# Mutating a minibinder against NusB

The target is the transcription antitermination protein NusB from Alphaproteobacteria: MSAPLPTSRRAAARLAAVQALYQLSEGAHEAREVIDQFVSVRTTEAGEGGMRPDADRGFFGELVEGSDSHRAELQPILEVALAGRTWDRVDRLVKAILLAAAYELRFRPDVPARVAINEYVEIAHDFFDQGEPGFINSVLDRVARTTRAAEFGP

The starting design is a 71-residue minibinder: MKELKKEILKAFERFAKKNPKKRKQVIRFAYLLLTFFFLNVKFVKDFIKNMPDPEMKEYMMKEFDKILKKL

Backbone model:
Amino acid sequence: MSAPLPTSRRAAARLAAVQALYQLSEGAHEAREVIDQFVSVRTTEAGEGGMRPDADRGFFGELVEGSDSHRAELQPILEVALAGRTWDRVDRLVKAILLAAAYELRFRPDVPARVAINEYVEIAHDFFDQGEPGFINSVLDRVARTTRAAEFGP
Amino acid sequence: MKELKKEILKAFERFAKKNPKKRKQVIRFAYLLLTFFFLNVKFVKDFIKNMPDPEMKEYMMKEFDKILKKL
Repeated sequence: MSAPLPTSRRAAARLAAVQALYQLSEGAHEAREVIDQFVSVRTTEAGEGGMRPDADRGFFGELVEGSDSHRAELQPILEVALAGRTWDRVDRLVKAILLAAAYELRFRPDVPARVAINEYVEIAHDFFDQGEPGFINSVLDRVARTTRAAEFGP
Repeated sequence: MKELKKEILKAFERFAKKNPKKRKQVIRFAYLLLTFFFLNVKFVKDFIKNMPDPEMKEYMMKEFDKILKKL
């Protein structure tokens, strides 16, 4: 099982944040508890739980806690972008990807919108071979056009 | 809990061997499951039920039932 690892500290943080948000969607644990587990556990390979040692821990924590605490602000934005599909009907892992990406698009203007979108679409390609990455790209493009309008031309 | 993770990983590997075109997806879902710290029977069943590939889901549910009988 060679090299499933993300290539940068931020890429590693984004993947870990998606994993943490997926775990949070179970509903049995608080965001802080899940964050602490990911940060405290080390792995030399992706065969055990936790976050890669080279991941940007601060960015990871921000993505998870920010996505979770701002859900009430982010979910309506995502629902508009879903073009009629309700949030409840979206695949659970797709939800985790969309929520982390929407947080980054809404609250991290230092990251260009297209860069952020591409990062989360790459994560989607790790888990899905069919239409899900394209769906995610379309939804996030719509989110970015409402949250980052100045970055998009006509 | 280590034994549960080990047996689940073996089942994923068997599926990947039988379905080489799905190897990338198998690897990713196996890694996703193995990153969790709070595994229990309910969680694993919910995880398998939420996998997108119908053949992988059906296979893994049957293998999980076999694993539970051993434990």

The binder lays its second helix and the following loop across a largely helical surface of NusB. Here the target offers nonpolar side chains (Tyr22, Leu93, Phe127, Phe128), polar and acidic ones (Gln19, Gln23, Glu26, Asp126), and its N-terminal segment.

Every structure, gain, loss and tie described here is a computational estimate, not a measurement. Each round mutates the parent sequence, meaning the best design so far, and is compared with it.

## Round 1: leucine 32 to aspartate

The leucine 32 to aspartate mutant looks like a step backward in predicted binding. In the binder's second helix, Leu32 packs against the target's Gln19, Leu93 and Phe127, whereas the mutant cannot be placed on the target with confidence. Burying a carboxylate among largely nonpolar neighbours probably costs too much.

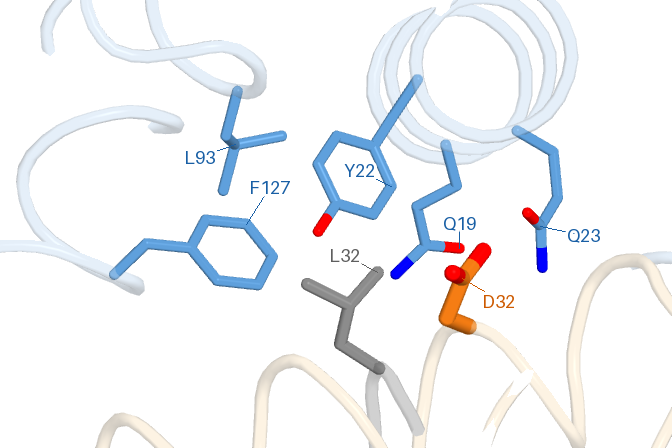
Leucine 32 to aspartate near the target's Gln19, Leu93 and Phe127, with the old side chain gray, the new one orange and target residues blue. Only one of the repeated predictions is pictured each time, with dashes for its possible hydrogen bonds; the text goes by what most predictions agree on, which may be fewer bonds.

## Round 2: arginine 28 to glycine

Arginine 28 to glycine pushes predicted binding upward. Arg28, on the same helix, packs on the target's Pro4, Asp126 and Phe127 and forms a salt bridge with Asp126. Glycine only grazes the latter two, but its neighbours gain: binder Lys24 reaches target Asp126, and binder Gln25 meets target Phe127 and hydrogen bonds to the His125 backbone. Removing bulk may let the helix settle closer. The mutation is kept.

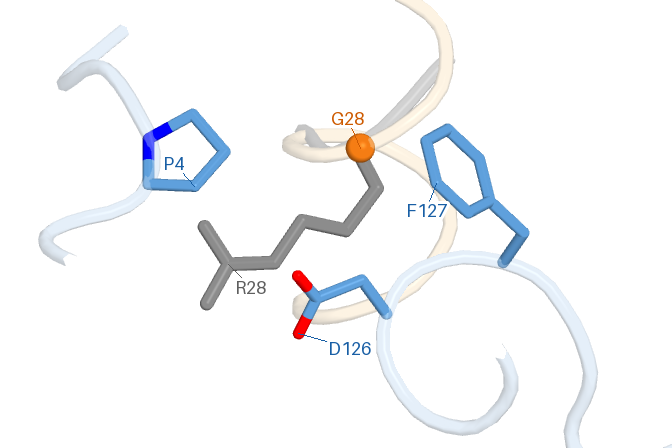
Arginine 28 to glycine beside the target's Pro4, Asp126 and Phe127.

## Round 3: phenylalanine 36 to glutamate

Phenylalanine 36 to glutamate is expected to make the binder far inferior to the parent sequence. Phe36, in the loop after the second helix, rests on the target's Tyr22 and Gln23. With glutamate, no reliable binding arrangement emerges. Losing the ring and bringing a negative charge near target Glu26 are both plausible causes.

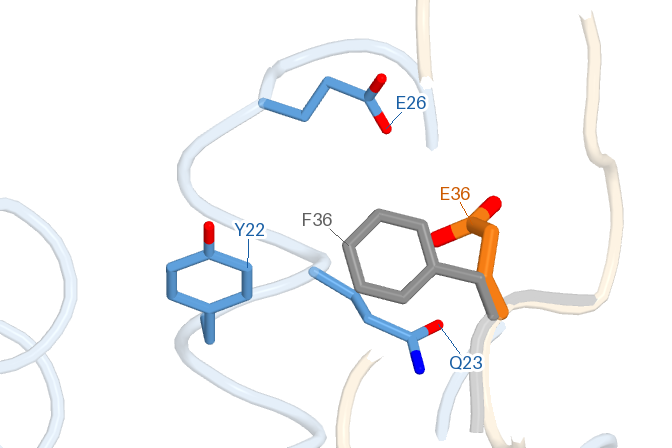
Phenylalanine 36 to glutamate near the target's Tyr22, Gln23 and Glu26.

## Round 4: phenylalanine 29 to tryptophan

In predicted binding, phenylalanine 29 to tryptophan is a large improvement over the parent sequence. Phe29, in the second helix, packs on the target's Leu93 and Phe127. Tryptophan retains both, reaches Phe128 and hydrogen bonds to the Phe127 backbone. The indole seems to suit this patch because it combines a broader nonpolar face with an NH donor. Trp29 is carried forward.

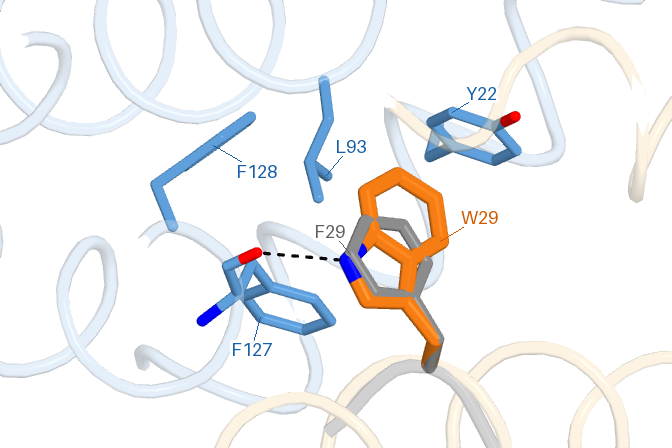
Phenylalanine 29 to tryptophan among the target's Tyr22, Leu93, Phe127 and Phe128.

## Round 5: tyrosine 31 to tryptophan and phenylalanine 36 to isoleucine

With tyrosine 31 to tryptophan and phenylalanine 36 to isoleucine, modelled binding weakens. Binder Tyr31 lies on the target's Ala3 and Pro4; tryptophan extends this to Ser2, Gly47 and Gly49 and hydrogen bonds to the Ser2 backbone. Ile36 still touches target Tyr22 and Gln23. Binder Phe37 gains a backbone hydrogen bond to Gln23, while binder Thr35 loses a side-chain one. Wider contact does not ensure a better design, and neither mutation can be blamed alone.

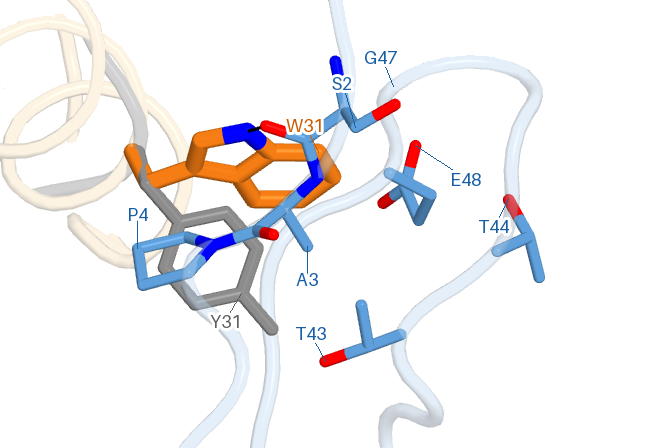
Tyrosine 31 to tryptophan near the target's Ser2, Ala3, Pro4 and Gly47.

## Round 6: leucine 34 to phenylalanine

Our model suggests that leucine 34 to phenylalanine leaves recognition of the target about the same. Either side chain, late in the second helix, packs on target Gly47, which offers a larger ring little to grip. A salt bridge appears between binder Lys24 and target Asp126 without evident benefit. Leu34 stays.

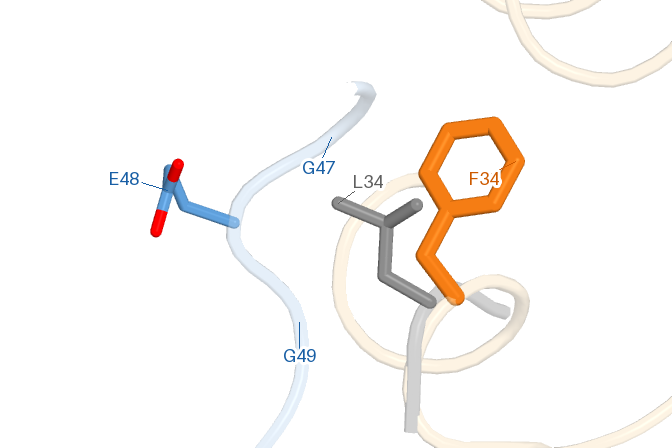
Leucine 34 to phenylalanine beside the target's Gly47, Glu48 and Gly49.

## Round 7: leucine 32 to histidine

The leucine 32 to histidine mutant looks like a setback for computed binding. Leu32 now touches the target's Gln19, Tyr22, Leu93 and Phe127. Histidine gives up Leu93, and binder Thr35 loses contact with Gln19. A flat, polar ring probably fills this space less well than a branched hydrocarbon.

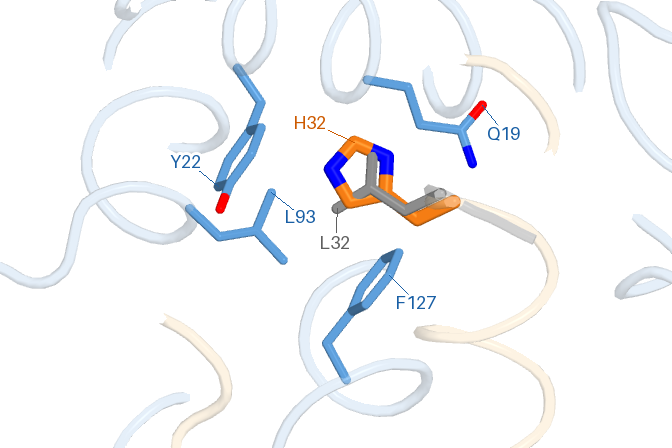
Leucine 32 to histidine among the target's Gln19, Tyr22, Leu93 and Phe127.

## Round 8: asparagine 50 to isoleucine

Asparagine 50 to isoleucine nudges no closer to a better design: predicted binding falls. Asn50, in the binder's third helix, brushes the target's Tyr22, Asp91 and Arg92, and isoleucine brushes only Tyr22. A polar residue may suit this charged edge better, though such faint contacts do not really explain the loss.

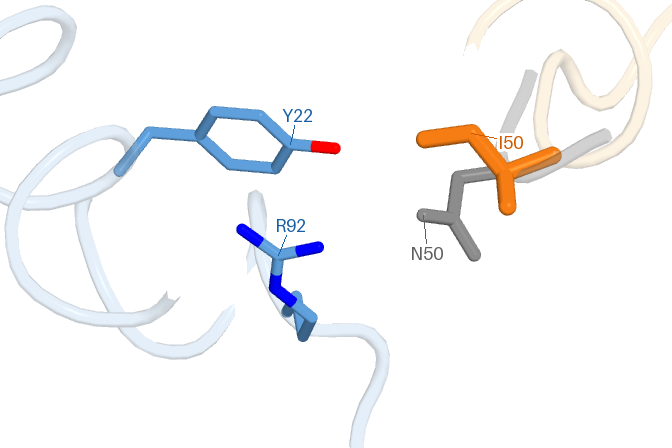
Asparagine 50 to isoleucine near the target's Tyr22 and Arg92.

## Round 9: threonine 35 to aspartate

Threonine 35 to aspartate is predicted to leave the binder inferior to the parent sequence. At the end of the second helix, Thr35 packs on the target's Gln19 and Phe38 and hydrogen bonds to Gln23 through both backbone and side chain. Aspartate keeps the backbone bond but otherwise turns to target Gly49 and Gly50, bonding to the latter's backbone. Threonine's pairing of a methyl with a hydroxyl appears to fit better than a charge.

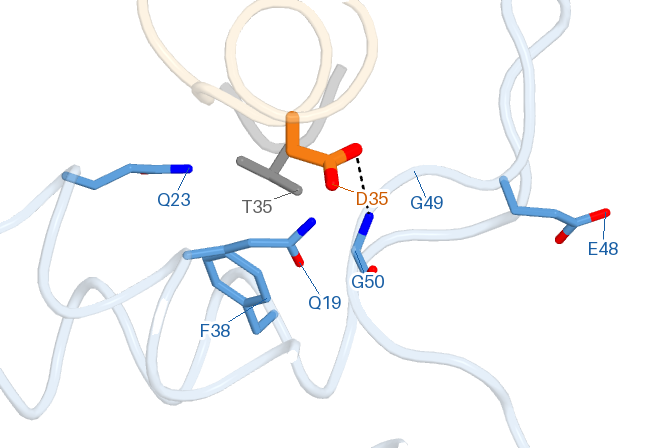
Threonine 35 to aspartate near the target's Gln19, Gln23, Phe38, Gly49 and Gly50.

## Round 10: glycine 28 to phenylalanine

In terms of modelled binding, glycine 28 to phenylalanine is a step backward. Where glycine makes glancing contact, the ring packs on the target's Pro4, Leu15, Asp126 and Phe127. However, binder Lys24 loses target His125 and Asp126, and binder Gln25 loses its hydrogen bond to His125. As with arginine, a large residue here seems to hold its neighbours off the target.

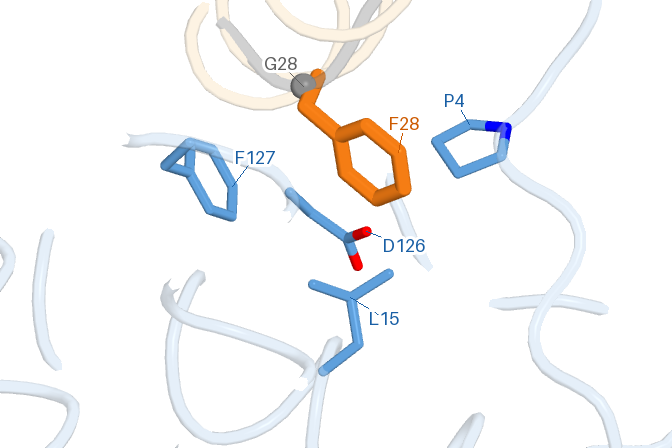
Glycine 28 to phenylalanine among the target's Pro4, Leu15, Asp126 and Phe127.

## Round 11: valine 26 to phenylalanine and isoleucine 27 to leucine

With valine 26 to phenylalanine and isoleucine 27 to leucine, predicted binding declines. In the second helix, Val26 touches target Met1, and Ile27 touches Met1, Ala3 and Pro4. Neither replacement holds a steady contact, and binder Tyr31 also loses Ala3 and Pro4. Together the mutations appear to release the target's N-terminal segment, although their separate effects are unknown.

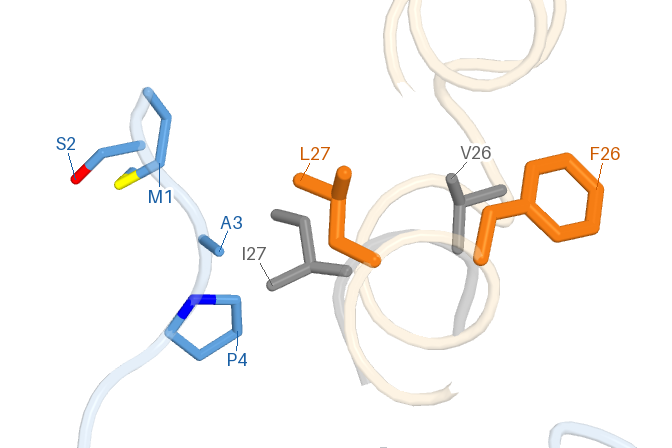
Valine 26 to phenylalanine and isoleucine 27 to leucine near the target's Met1, Ser2, Ala3 and Pro4.

## Round 12: phenylalanine 36 to glutamine and proline 52 to phenylalanine

The calculations suggest that phenylalanine 36 to glutamine with proline 52 to phenylalanine hinders recognition of the target. Gln36 keeps the packing on target Tyr22 and Gln23 and adds hydrogen bonds to the Gln19 and Gln23 backbones, but binder Thr35 loses its bonds to Gln23. In the loop after the third helix, Phe52 touches target Phe128, as proline does. The exchange of hydrogen bonds may be a poor trade, but either mutation could be responsible.

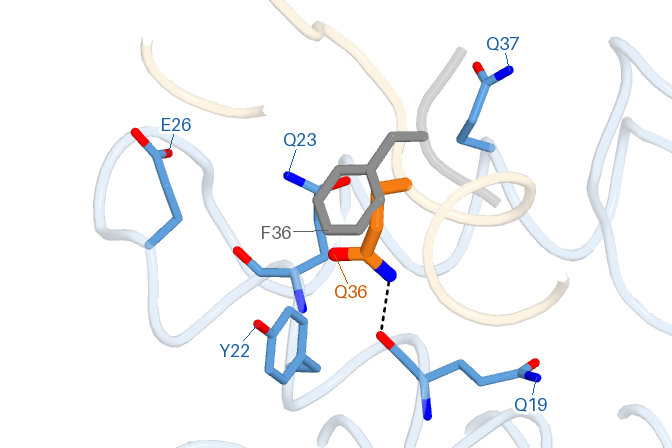
Phenylalanine 36 to glutamine near the target's Gln19, Tyr22 and Gln23.

## Round 13: tryptophan 29 to valine and leucine 32 to asparagine

The mutant combining tryptophan 29 to valine and leucine 32 to asparagine looks like a large step backward in predicted binding. Trp29 and Leu32 together cover the target's Gln19, Tyr22, Leu93, Phe127 and Phe128, and without them the complex cannot be modelled confidently. Shrinking one while making the other polar probably dismantles the interface's hydrophobic centre.

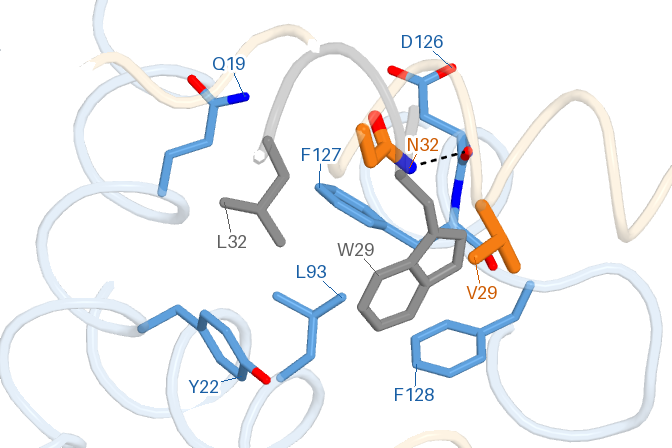
Tryptophan 29 to valine and leucine 32 to asparagine near the target's Tyr22, Leu93, Phe127 and Phe128.

## Round 14: phenylalanine 36 to tyrosine

Phenylalanine 36 to tyrosine moves computed binding upward. The ring stays on target Gln23 but trades Tyr22 for Glu26, with which it forms a hydrogen bond. Binder Leu32 loses target Leu93, and binder Leu34 loses Gly47. A hydroxyl donor on an aromatic ring probably complements Glu26, whose charge could have repelled the glutamate tried earlier. Tyr36 joins the parent sequence.

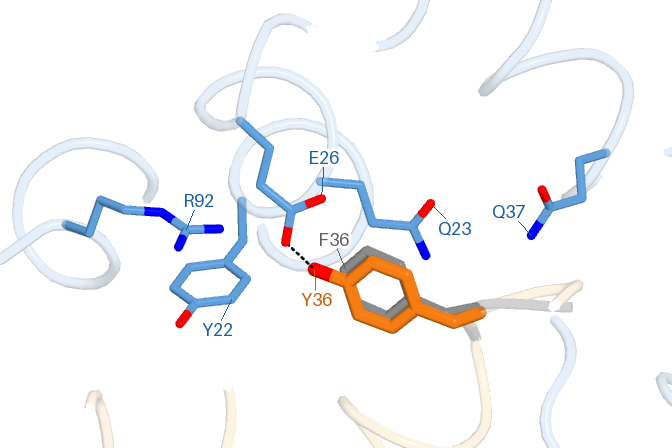
Phenylalanine 36 to tyrosine beside the target's Tyr22, Gln23 and Glu26.

## Round 15: lysine 5 to leucine and glutamine 25 to isoleucine

Lysine 5 to leucine with glutamine 25 to isoleucine is expected to make the binder superior to the parent sequence. Position 5, in the first helix, has no steady target contact either way. Ile25 gives up glutamine's hydrogen bond to the target's His125 backbone, keeps Phe127, Phe128 and Asp129, and adds Asp126. Binder Lys22 gains a salt bridge with Asp129. Nonpolar packing at position 25 is a plausible explanation, but a contribution from Leu5 cannot be excluded. Both mutations are kept.

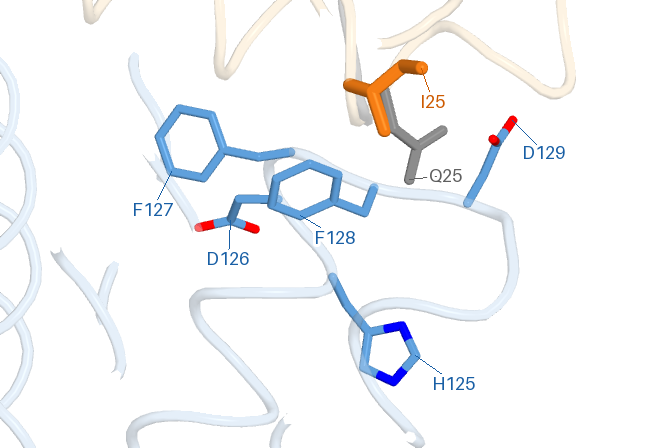
Glutamine 25 to isoleucine along the target's His125, Asp126, Phe127, Phe128 and Asp129.

## Round 16: leucine 32 to histidine

In predicted binding, leucine 32 to histidine is again a step down from the parent sequence. Leu32 here packs on the target's Gln19, Tyr22 and Phe127. Histidine loses Phe127, and binder Thr35 once more loses Gln19. A similar result in a different background strengthens the inference that this position favors a nonpolar side chain.

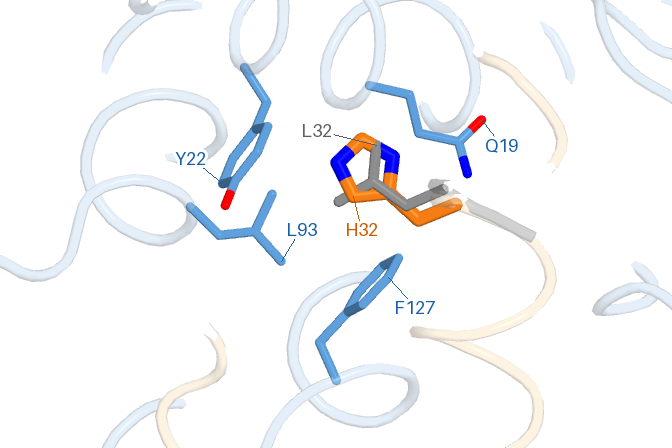
Leucine 32 to histidine near the target's Gln19, Tyr22, Leu93 and Phe127.

## Round 17: phenylalanine 38 to leucine and leucine 39 to isoleucine

With phenylalanine 38 to leucine and leucine 39 to isoleucine, modelled binding holds about steady. In this parent sequence, neither binder loop position makes lasting contact with the target, and nor do the replacements. Binder Phe37 loses target Val41 at no apparent cost. The mutations are not kept.

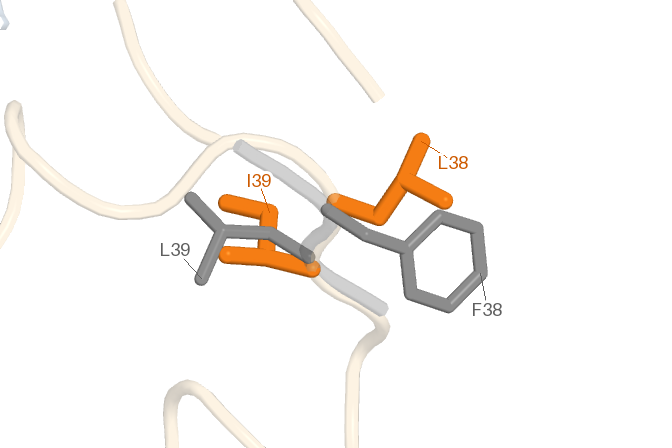
Phenylalanine 38 to leucine and leucine 39 to isoleucine, with no target residue close enough to be drawn.

## The resulting design

The best design comes from round 15 and carries Leu5, Ile25, Gly28, Trp29 and Tyr36 in place of the starting residues. Its interface is modelled with confidence, and it is predicted to bind far better than the starting design.

Its sequence is: MKELLKEILKAFERFAKKNPKKRKIVIGWAYLLLTYFFLNVKFVKDFIKNMPDPEMKEYMMKEFDKILKKL

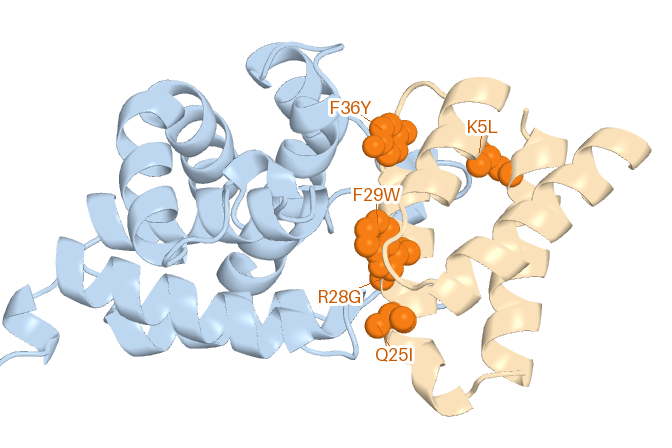
The whole final complex, with the target pale blue, the binder pale orange and side chains that differ from the start as orange spheres.

## What NusB wants from a binder

The predictions favor a hydrophobic centre on the binder's second helix. Tryptophan at position 29 covers the target's Tyr22, Leu93 and Phe127 and bonds to the Phe127 backbone, while leucine at 32 packs on Gln19, Tyr22 and Phe127. Glycine at 28 seems to leave room for the neighbouring residues, including isoleucine at 25, which is supported only as part of a pair.

Around this centre, the models prefer uncharged side chains that both pack and hydrogen bond: binder Thr35 against target Gln23, and binder Tyr36 against target Glu26. Binder Val26, Ile27 and Tyr31 hold the target's N-terminal segment, and binder Lys22 and Lys24 pair with target Asp129 and Asp126. Binder positions 34, 38 and 39 tolerate the nonpolar substitutions tried.

The predictions argue against polar residues at binder position 32, acidic ones at 35 or 36, bulk at 28 and isoleucine at 50. They also disfavor mutations that gain contacts for one side chain while costing its neighbours theirs at positions 28 and 35, so each substitution is best judged by its effect on the whole interface.